# Edits to a minibinder against Mesonia NlpE

The binder covers a patch of the copper resistance protein NlpE from Mesonia that consists mainly of an exposed β-strand and a neighbouring loop, where charged and hydrophobic side chains lie close together.

Target sequence: MKIKILGSILVLFNLLSCNPTSIDYVGVYEGKLPCDGCDEVETKLTLKEDEAYMLYEIYKSSNGNEIKRITGNFEWTDTQDVLVIQQVEALPIYFKIEENRVIQLDPQGKSYSNEQDYILTKIEE

Starting binder, 69 residues: NEKRKAYMETGGIRYDIEVERVERDGETVYDVTITVTDKNGNEKEYPGILPEPPKDLDDFEAVIEEIIN

Predicted complex (target, then binder):
């Protein structure tokens, strides 16, 4: 009986998966990301088990630094291991989760052509 | 150089802080403008004056609380 087997498998998947990813994403990620109109963005992303986040950015410029900190709950997208942070009157921010790193995607959730420039590395602790 | 900015968002409320160094009556003071934007895009500005610039993110949070509350 295909339905009984598929039903059992589907129930097991739903019961075993309390989040939409198998990657241990909880932690703090840091990196220096490209900036349009400044020198770089020093970025710290904190992800928590309950889908809480903190994103801390310092936009570095010779004219002075701009500090941005946002907190809230991220959402998983339909794309595997991709999360989105919604902002008030600003474009959404997308991250792809990988083992021990996250990669920032463009505002449409697509990879940049120079993907390695958008990596935040998971720090210990 | 003369302006410093901070952006904060929590609970669906956005805070934009601008601090400008100005010379007033022979003294250096720091004019502050806090713009609060809600989820619907409604904005409210709160002006303030500081004798010294905010040093870090904790200082910016304290300035928001003092000027708005």
């Amino acid at each position: 009986m295909k339905i009984k087997i598929l039903g059992s498998i589907l129930v097991l998947f739903n019961l075993l998966s309390c989040n939409p990813t198998s990657i241990d994403y909880v932690g703090v990620y840091e990196g220096k990301l490209p900036c349009d109109g400044c020198d770089e963005v020093e970025t710290k992303l904190t992800l928590k088990e309950d889908e809480a986040y903190m994103l801390y950015e310092i936009y570095k410029s010779s004219n002075g630094n701009e500090i941005k900190r946002i907190t809230g709950n991220f959402e998983w997208t339909d794309t595997q291991d991709v999360l989105v942070i919604q902002q008030v009157e600003a474009l959404p921010i997308y991250f792809k989760i990988e083992e021990n790193r996250v990669i920032q995607l463009d505002p449409q959730g697509k990879s940049y052509s120079n993907e390695q420039d958008y990596i935040l590395t998971k720090i210990e602790e | 150089n003369e302006k410093r900015k901070a952006y904060m968002e929590t609970g669906g409320i956005r805070y934009d802080i601008e601090v400008e160094r100005v010379e007033r009556d022979g003294e250096t003071v720091y004019d502050v403008t806090i713009t609060v934007t809600d989820k619907n895009g409604n904005e409210k500005e709160y002006p303030g004056i500081l004798p010294e610039p905010p040093k870090d993110l904790d200082d910016f949070e304290a300035v928001i609380e003092e000027i708005i509350n």

All structures and binding effects here are model predictions, so experiments might show something different.

The binder's first strand pairs with the target strand from Ile67 to Thr71. Its second and third strands meet the target loop around Val88 and Glu89, and its helix lies against target Tyr56 and Arg69. Each mutant is made from, and compared with, the best design so far, called the working design.

## Y7I

There is reason to expect that Y7I makes binding to the target much stronger. In the binder's first strand, both tyrosine and isoleucine form backbone hydrogen bonds with target Ile67 and Arg69 and rest against Lys68. The differences lie nearby: binder Ala6 and Phe60 now touch target Ile67, while binder Lys5 loses its backbone hydrogen bond to that residue.

Isoleucine is β-branched and suits a strand, so it may help the surrounding surfaces settle together. Y7I enters the working design.

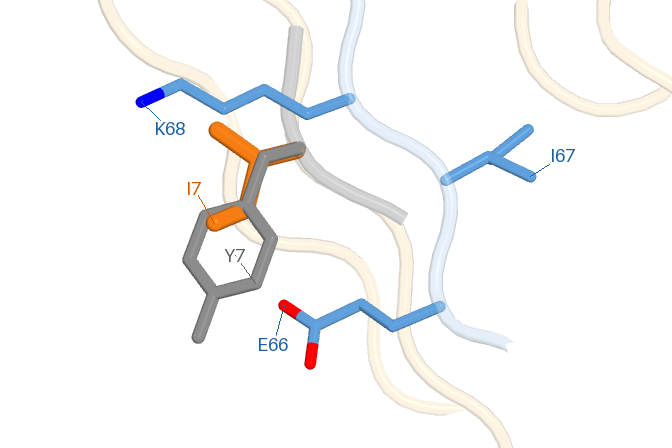
Y7I beside target Glu66, Ile67 and Lys68, with the old side chain in gray, the new one in orange and target residues in blue. Only one of the repeated predictions is pictured each time, with dashes for its possible hydrogen bonds; a bond that most other predictions lack is treated as absent in the text.

## E9K

The predicted verdict on E9K is sharply reduced binding. Binder Glu9, in the first strand, pairs its backbone with target Arg69 and Thr71, lies against Ile70, Gln87 and Val88, and hydrogen-bonds to the backbone of Val88. With lysine, no reliable bound arrangement emerges. A carboxylate can accept a hydrogen bond from a backbone amide and lysine's side chain cannot, which may contribute to the loss. Glu9 stays.

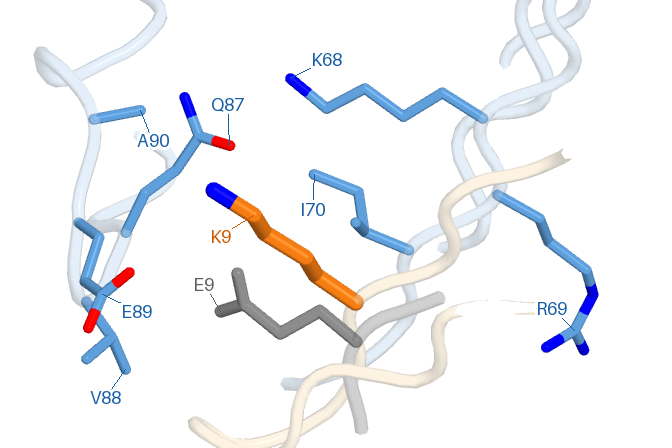
E9K among target Arg69, Ile70, Gln87 and Val88.

## E61D

The E61D variant of the binder is predicted to gain affinity. This helix residue forms a salt bridge with target Arg69 before and after the edit, so the contacts alone do not explain the gain. Aspartate is one methylene shorter and may give up less freedom when held in the bridge. The working design now carries Y7I+E61D.

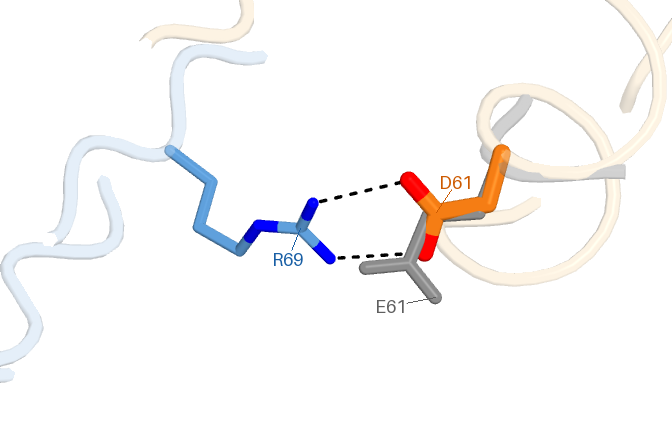
E61D next to target Arg69.

## M8E+E9Y+D61I

The modelled interface after M8E+E9Y+D61I is plausibly far less stable. Beforehand, binder Met8 lies against target Arg69, Asp61 pairs with that arginine's charge, and Glu9 ties the first strand to the target loop. The mutant cannot be placed on the target with confidence. Any of these interactions could be disturbed, and no single edit can take the blame. None is kept.

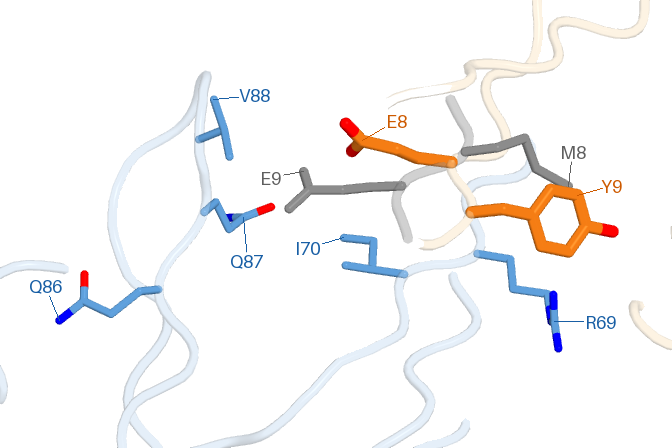
E9Y and M8E with target Arg69, Ile70 and Gln86 to Val88.

## E43K

If you make E43K in this binder, predicted binding stays about where it was. Binder Glu43, in the fourth strand, has no lasting contact with the target in the working design, whereas lysine forms a salt bridge with target Glu89. An ion pair must repay the cost of shedding water and ordering flexible side chains, and this one may only break even. The working design is unchanged.

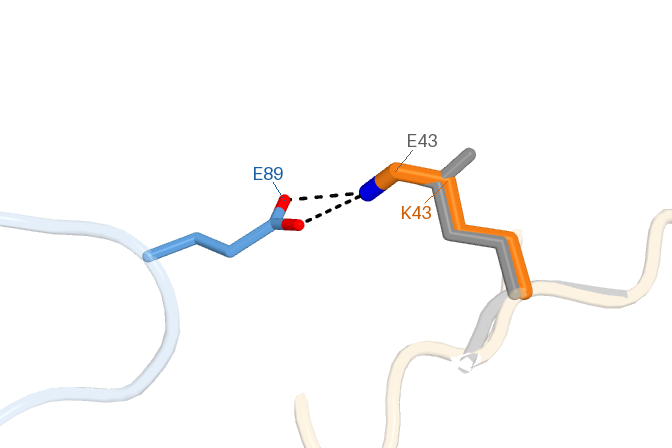
E43K near target Glu89.

## I7D

There is reason to expect that I7D makes binding much weaker. Aspartate keeps the backbone hydrogen bonds to target Ile67 and Arg69 and still touches Lys68. Binder Arg14 even ceases to sit near the like charge of Lys68, so the contacts do not account for the loss. Aspartate's low preference for strands and its lack of hydrophobic surface are possible causes. Ile7 stays.

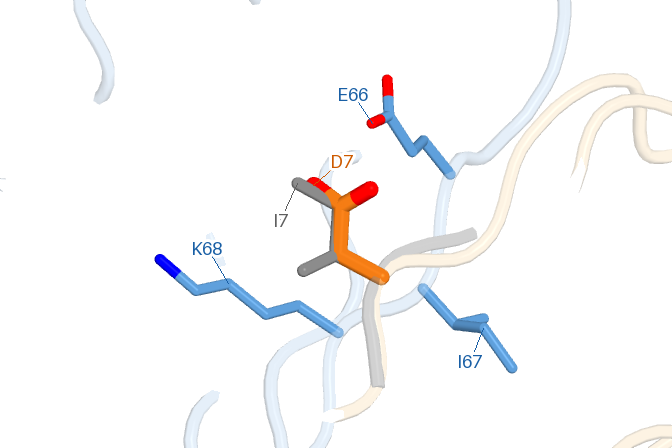
I7D alongside target Glu66, Ile67 and Lys68.

## T37Y

The computed verdict on T37Y is essentially unchanged binding. Binder Thr37, in the third strand, rests on target Val88 and Glu89. Tyrosine touches only Glu89, while binder Arg14 gains a hydrogen bond to that residue's backbone. The loss and the gain may roughly cancel, and the edit is not carried forward.

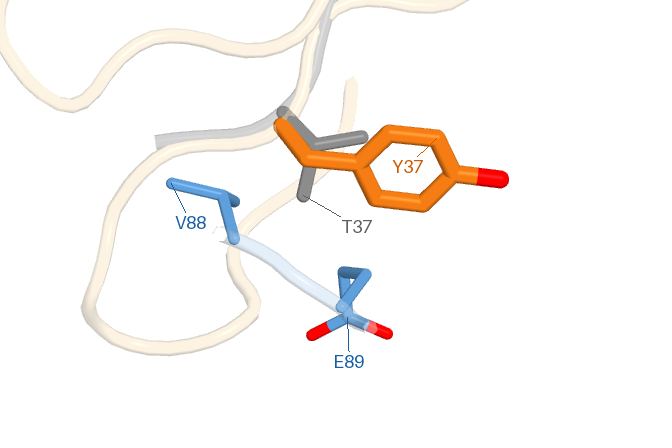
T37Y by target Val88 and Glu89.

## A6L

The A6L variant is expected to lose affinity. Leucine, like alanine, contacts target Ile67 from the first strand. However, binder Phe60 comes away from Ile67, binder Met8 leaves target Arg69, and binder Glu43 approaches the like charge of target Glu89. The larger side chain seems to crowd its neighbours, and Ala6 is retained.

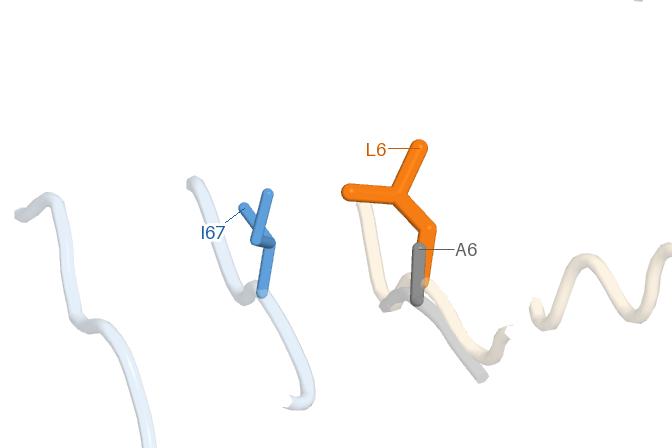
A6L against target Ile67.

## I7Y+R14K+L57W

After I7Y+R14K+L57W, the predicted interface is plausibly much less stable. In the working design, Ile7 pairs with the target strand, Arg14 touches target Val88 and hydrogen-bonds to its backbone, and Leu57 lies on target Tyr56 and Arg69. The mutant has no dependable bound structure to compare with this.

I7Y reverses an earlier favorable edit and probably contributes, but the effects of the other two cannot be separated from it. All three are left behind.

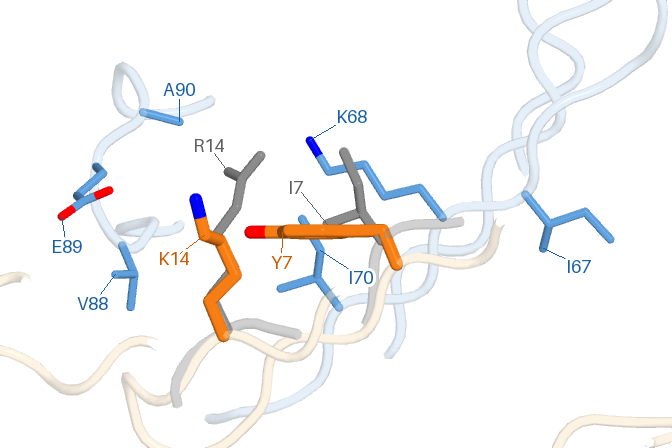
I7Y and R14K with target Ile67, Lys68, Ile70 and Val88 to Ala90.

## M8Y

If you make M8Y, computed binding goes down. Tyrosine lies against target Arg69 from the first strand, as methionine does, and binder Lys5 regains its backbone hydrogen bond with target Ile67. These contacts offer no clear explanation, though a rigid ring may fit beside the arginine less well than a flexible chain. Met8 stays.

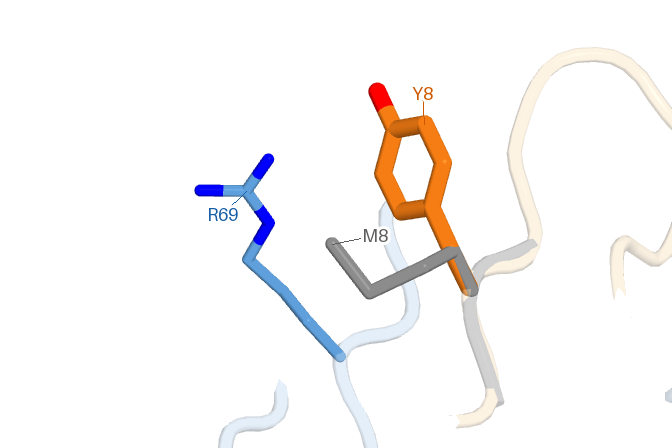
M8Y beside target Arg69.

## R14E

There is reason to expect that R14E weakens binding greatly. From the second strand, binder Arg14 hydrogen-bonds to the backbone of target Val88. Glutamate touches Val88 and Glu89 but loses that bond, and binder Ala6 and Phe60 both part from target Ile67.

The edit removes a positive charge near target Lys68, yet places a negative one by Glu89, which binder Glu43 also approaches. The lost bond and new repulsion likely outweigh any relief. Arg14 is kept.

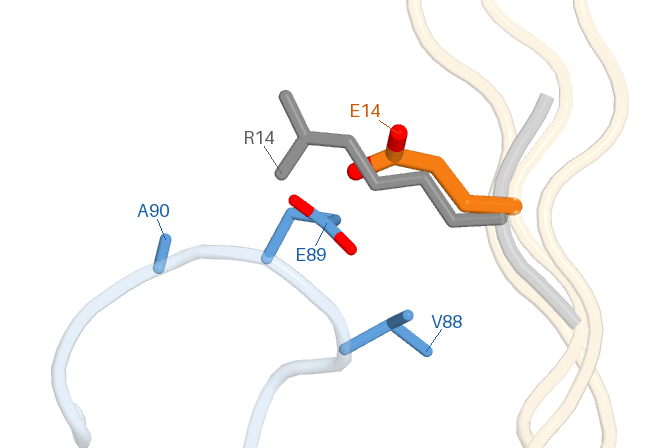
R14E facing target Val88, Glu89 and Ala90.

## M8W

The predicted verdict on M8W is greatly reduced binding. Tryptophan keeps methionine's contact with target Arg69 and also reaches Ile67, but binder Ala6 loses touch with Ile67 and binder Leu57 with Arg69. Together with M8Y, this suggests a site that accommodates aromatic rings poorly, with the larger ring costing more. The working design keeps Met8.

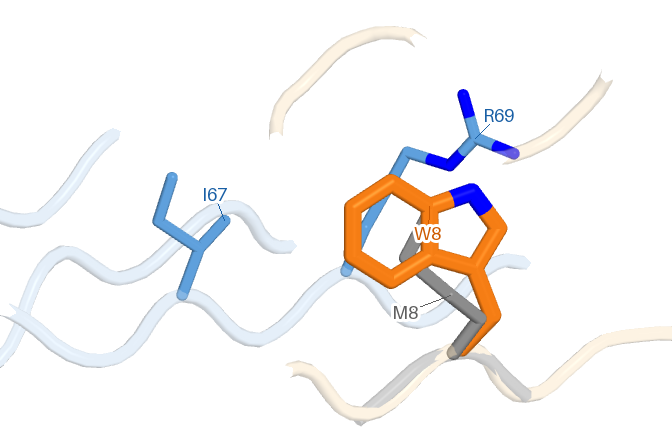
M8W with target Ile67 and Arg69.

## D61K

The D61K variant loses a great deal of predicted affinity. The salt bridge from the helix to target Arg69 disappears, and lysine finds no steady partner. Binder Met8 also leaves Arg69, and binder Glu43 nears target Glu89. Since glutamate and aspartate both make the bridge, this position appears to need a negative charge. Asp61 stays.

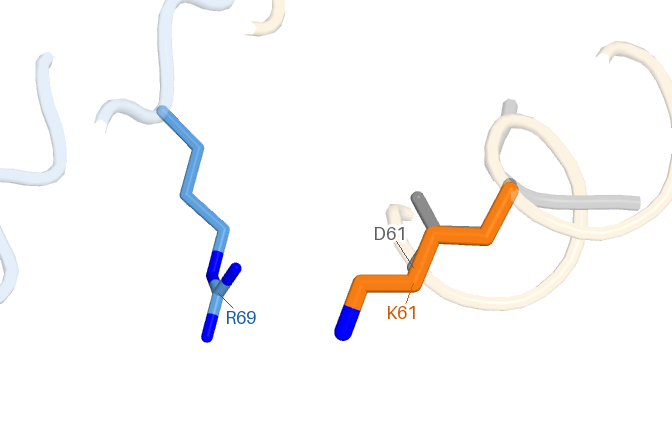
D61K near target Arg69.

## K5Q+E9Q+D38T

The modelled interface after K5Q+E9Q+D38T is plausibly less stable. Binder residue 5 still rests on target Glu66, and residue 38, in the third strand, still only grazes Val88. Binder Gln9 preserves glutamate's contacts and adds a hydrogen bond to the backbone of target Gln86, while binder Arg14 is no longer close to target Lys68.

Nothing in these contacts explains the decline. Each edit removes a charge, but their effects cannot be told apart, and none is kept.

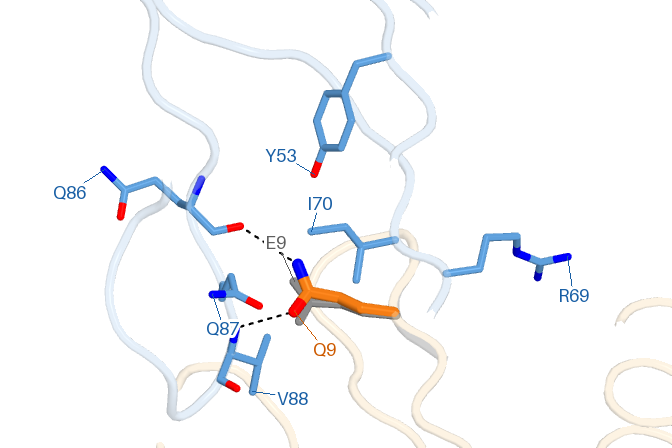
E9Q among target Arg69, Ile70, Gln86, Gln87 and Val88.

## E43K+P51Y+L57A

If you make E43K+P51Y+L57A, predicted binding goes up. Binder Lys43 forms a salt bridge with target Glu89, and loop residue 51 makes no persistent target contact as either proline or tyrosine. In the helix, Ala57 retains leucine's contact with target Tyr56 but gives up the one with Arg69.

E43K alone changes little, so the gain presumably involves one or both of the other edits, perhaps in concert with it. All three join the working design.

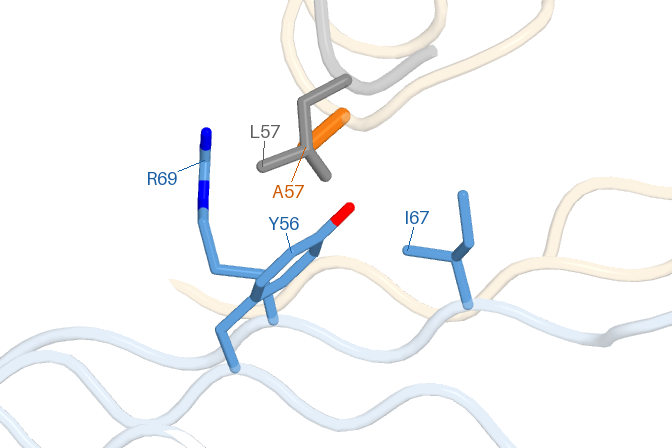
L57A with target Tyr56, Ile67 and Arg69.

## K5E+A6E+R14P

There is reason to expect that K5E+A6E+R14P makes binding far weaker. Before the edits, binder Lys5 lies against target Glu66, Ala6 just brushes Ile67, and Arg14 bonds to the backbone of Val88. Afterwards, the binder's placement is uncertain. Acidic side chains near Glu66 could be repelled, and proline, which lacks a backbone amide hydrogen, could disrupt the second strand. Their shares are unknown, and none of the edits is kept.

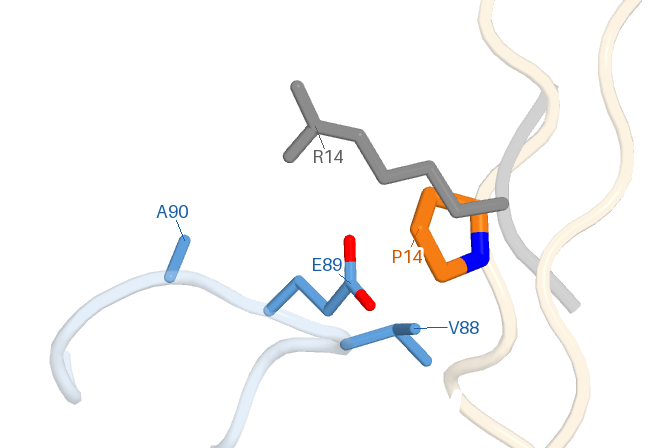
R14P, laid onto the working design's pose, beside target Val88, Glu89 and Ala90.

## The final design

The best design overall carries Y7I+E43K+P51Y+L57A+E61D. It is predicted to bind far better than the start, with a confidently modelled interface.

Final sequence: NEKRKAIMETGGIRYDIEVERVERDGETVYDVTITVTDKNGNKKEYPGILYEPPKDADDFDAVIEEIIN

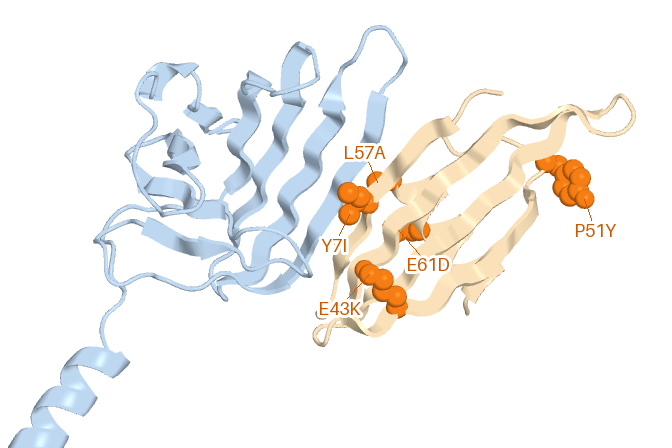
The whole final complex, with the target in pale blue, the binder in pale orange and side chains that differ from the start as orange spheres.

## What this target wants from a binder

The predictions favor a binder strand paired with target Ile67 to Thr71, carrying β-branched, hydrophobic isoleucine at position 7, small alanine at 6 and flexible methionine at 8. They favor binder Glu9 and Arg14 for hydrogen bonding to the target loop at Val88, and an acid at 61, preferably aspartate, opposite target Arg69. Binder Lys43, Tyr51 and Ala57 are favored as a set, while position 37 accepts threonine or tyrosine.

The predictions argue against reversing the charge at binder positions 9, 14 or 61, placing aspartate or tyrosine at 7, and adding bulk at 6 or 8.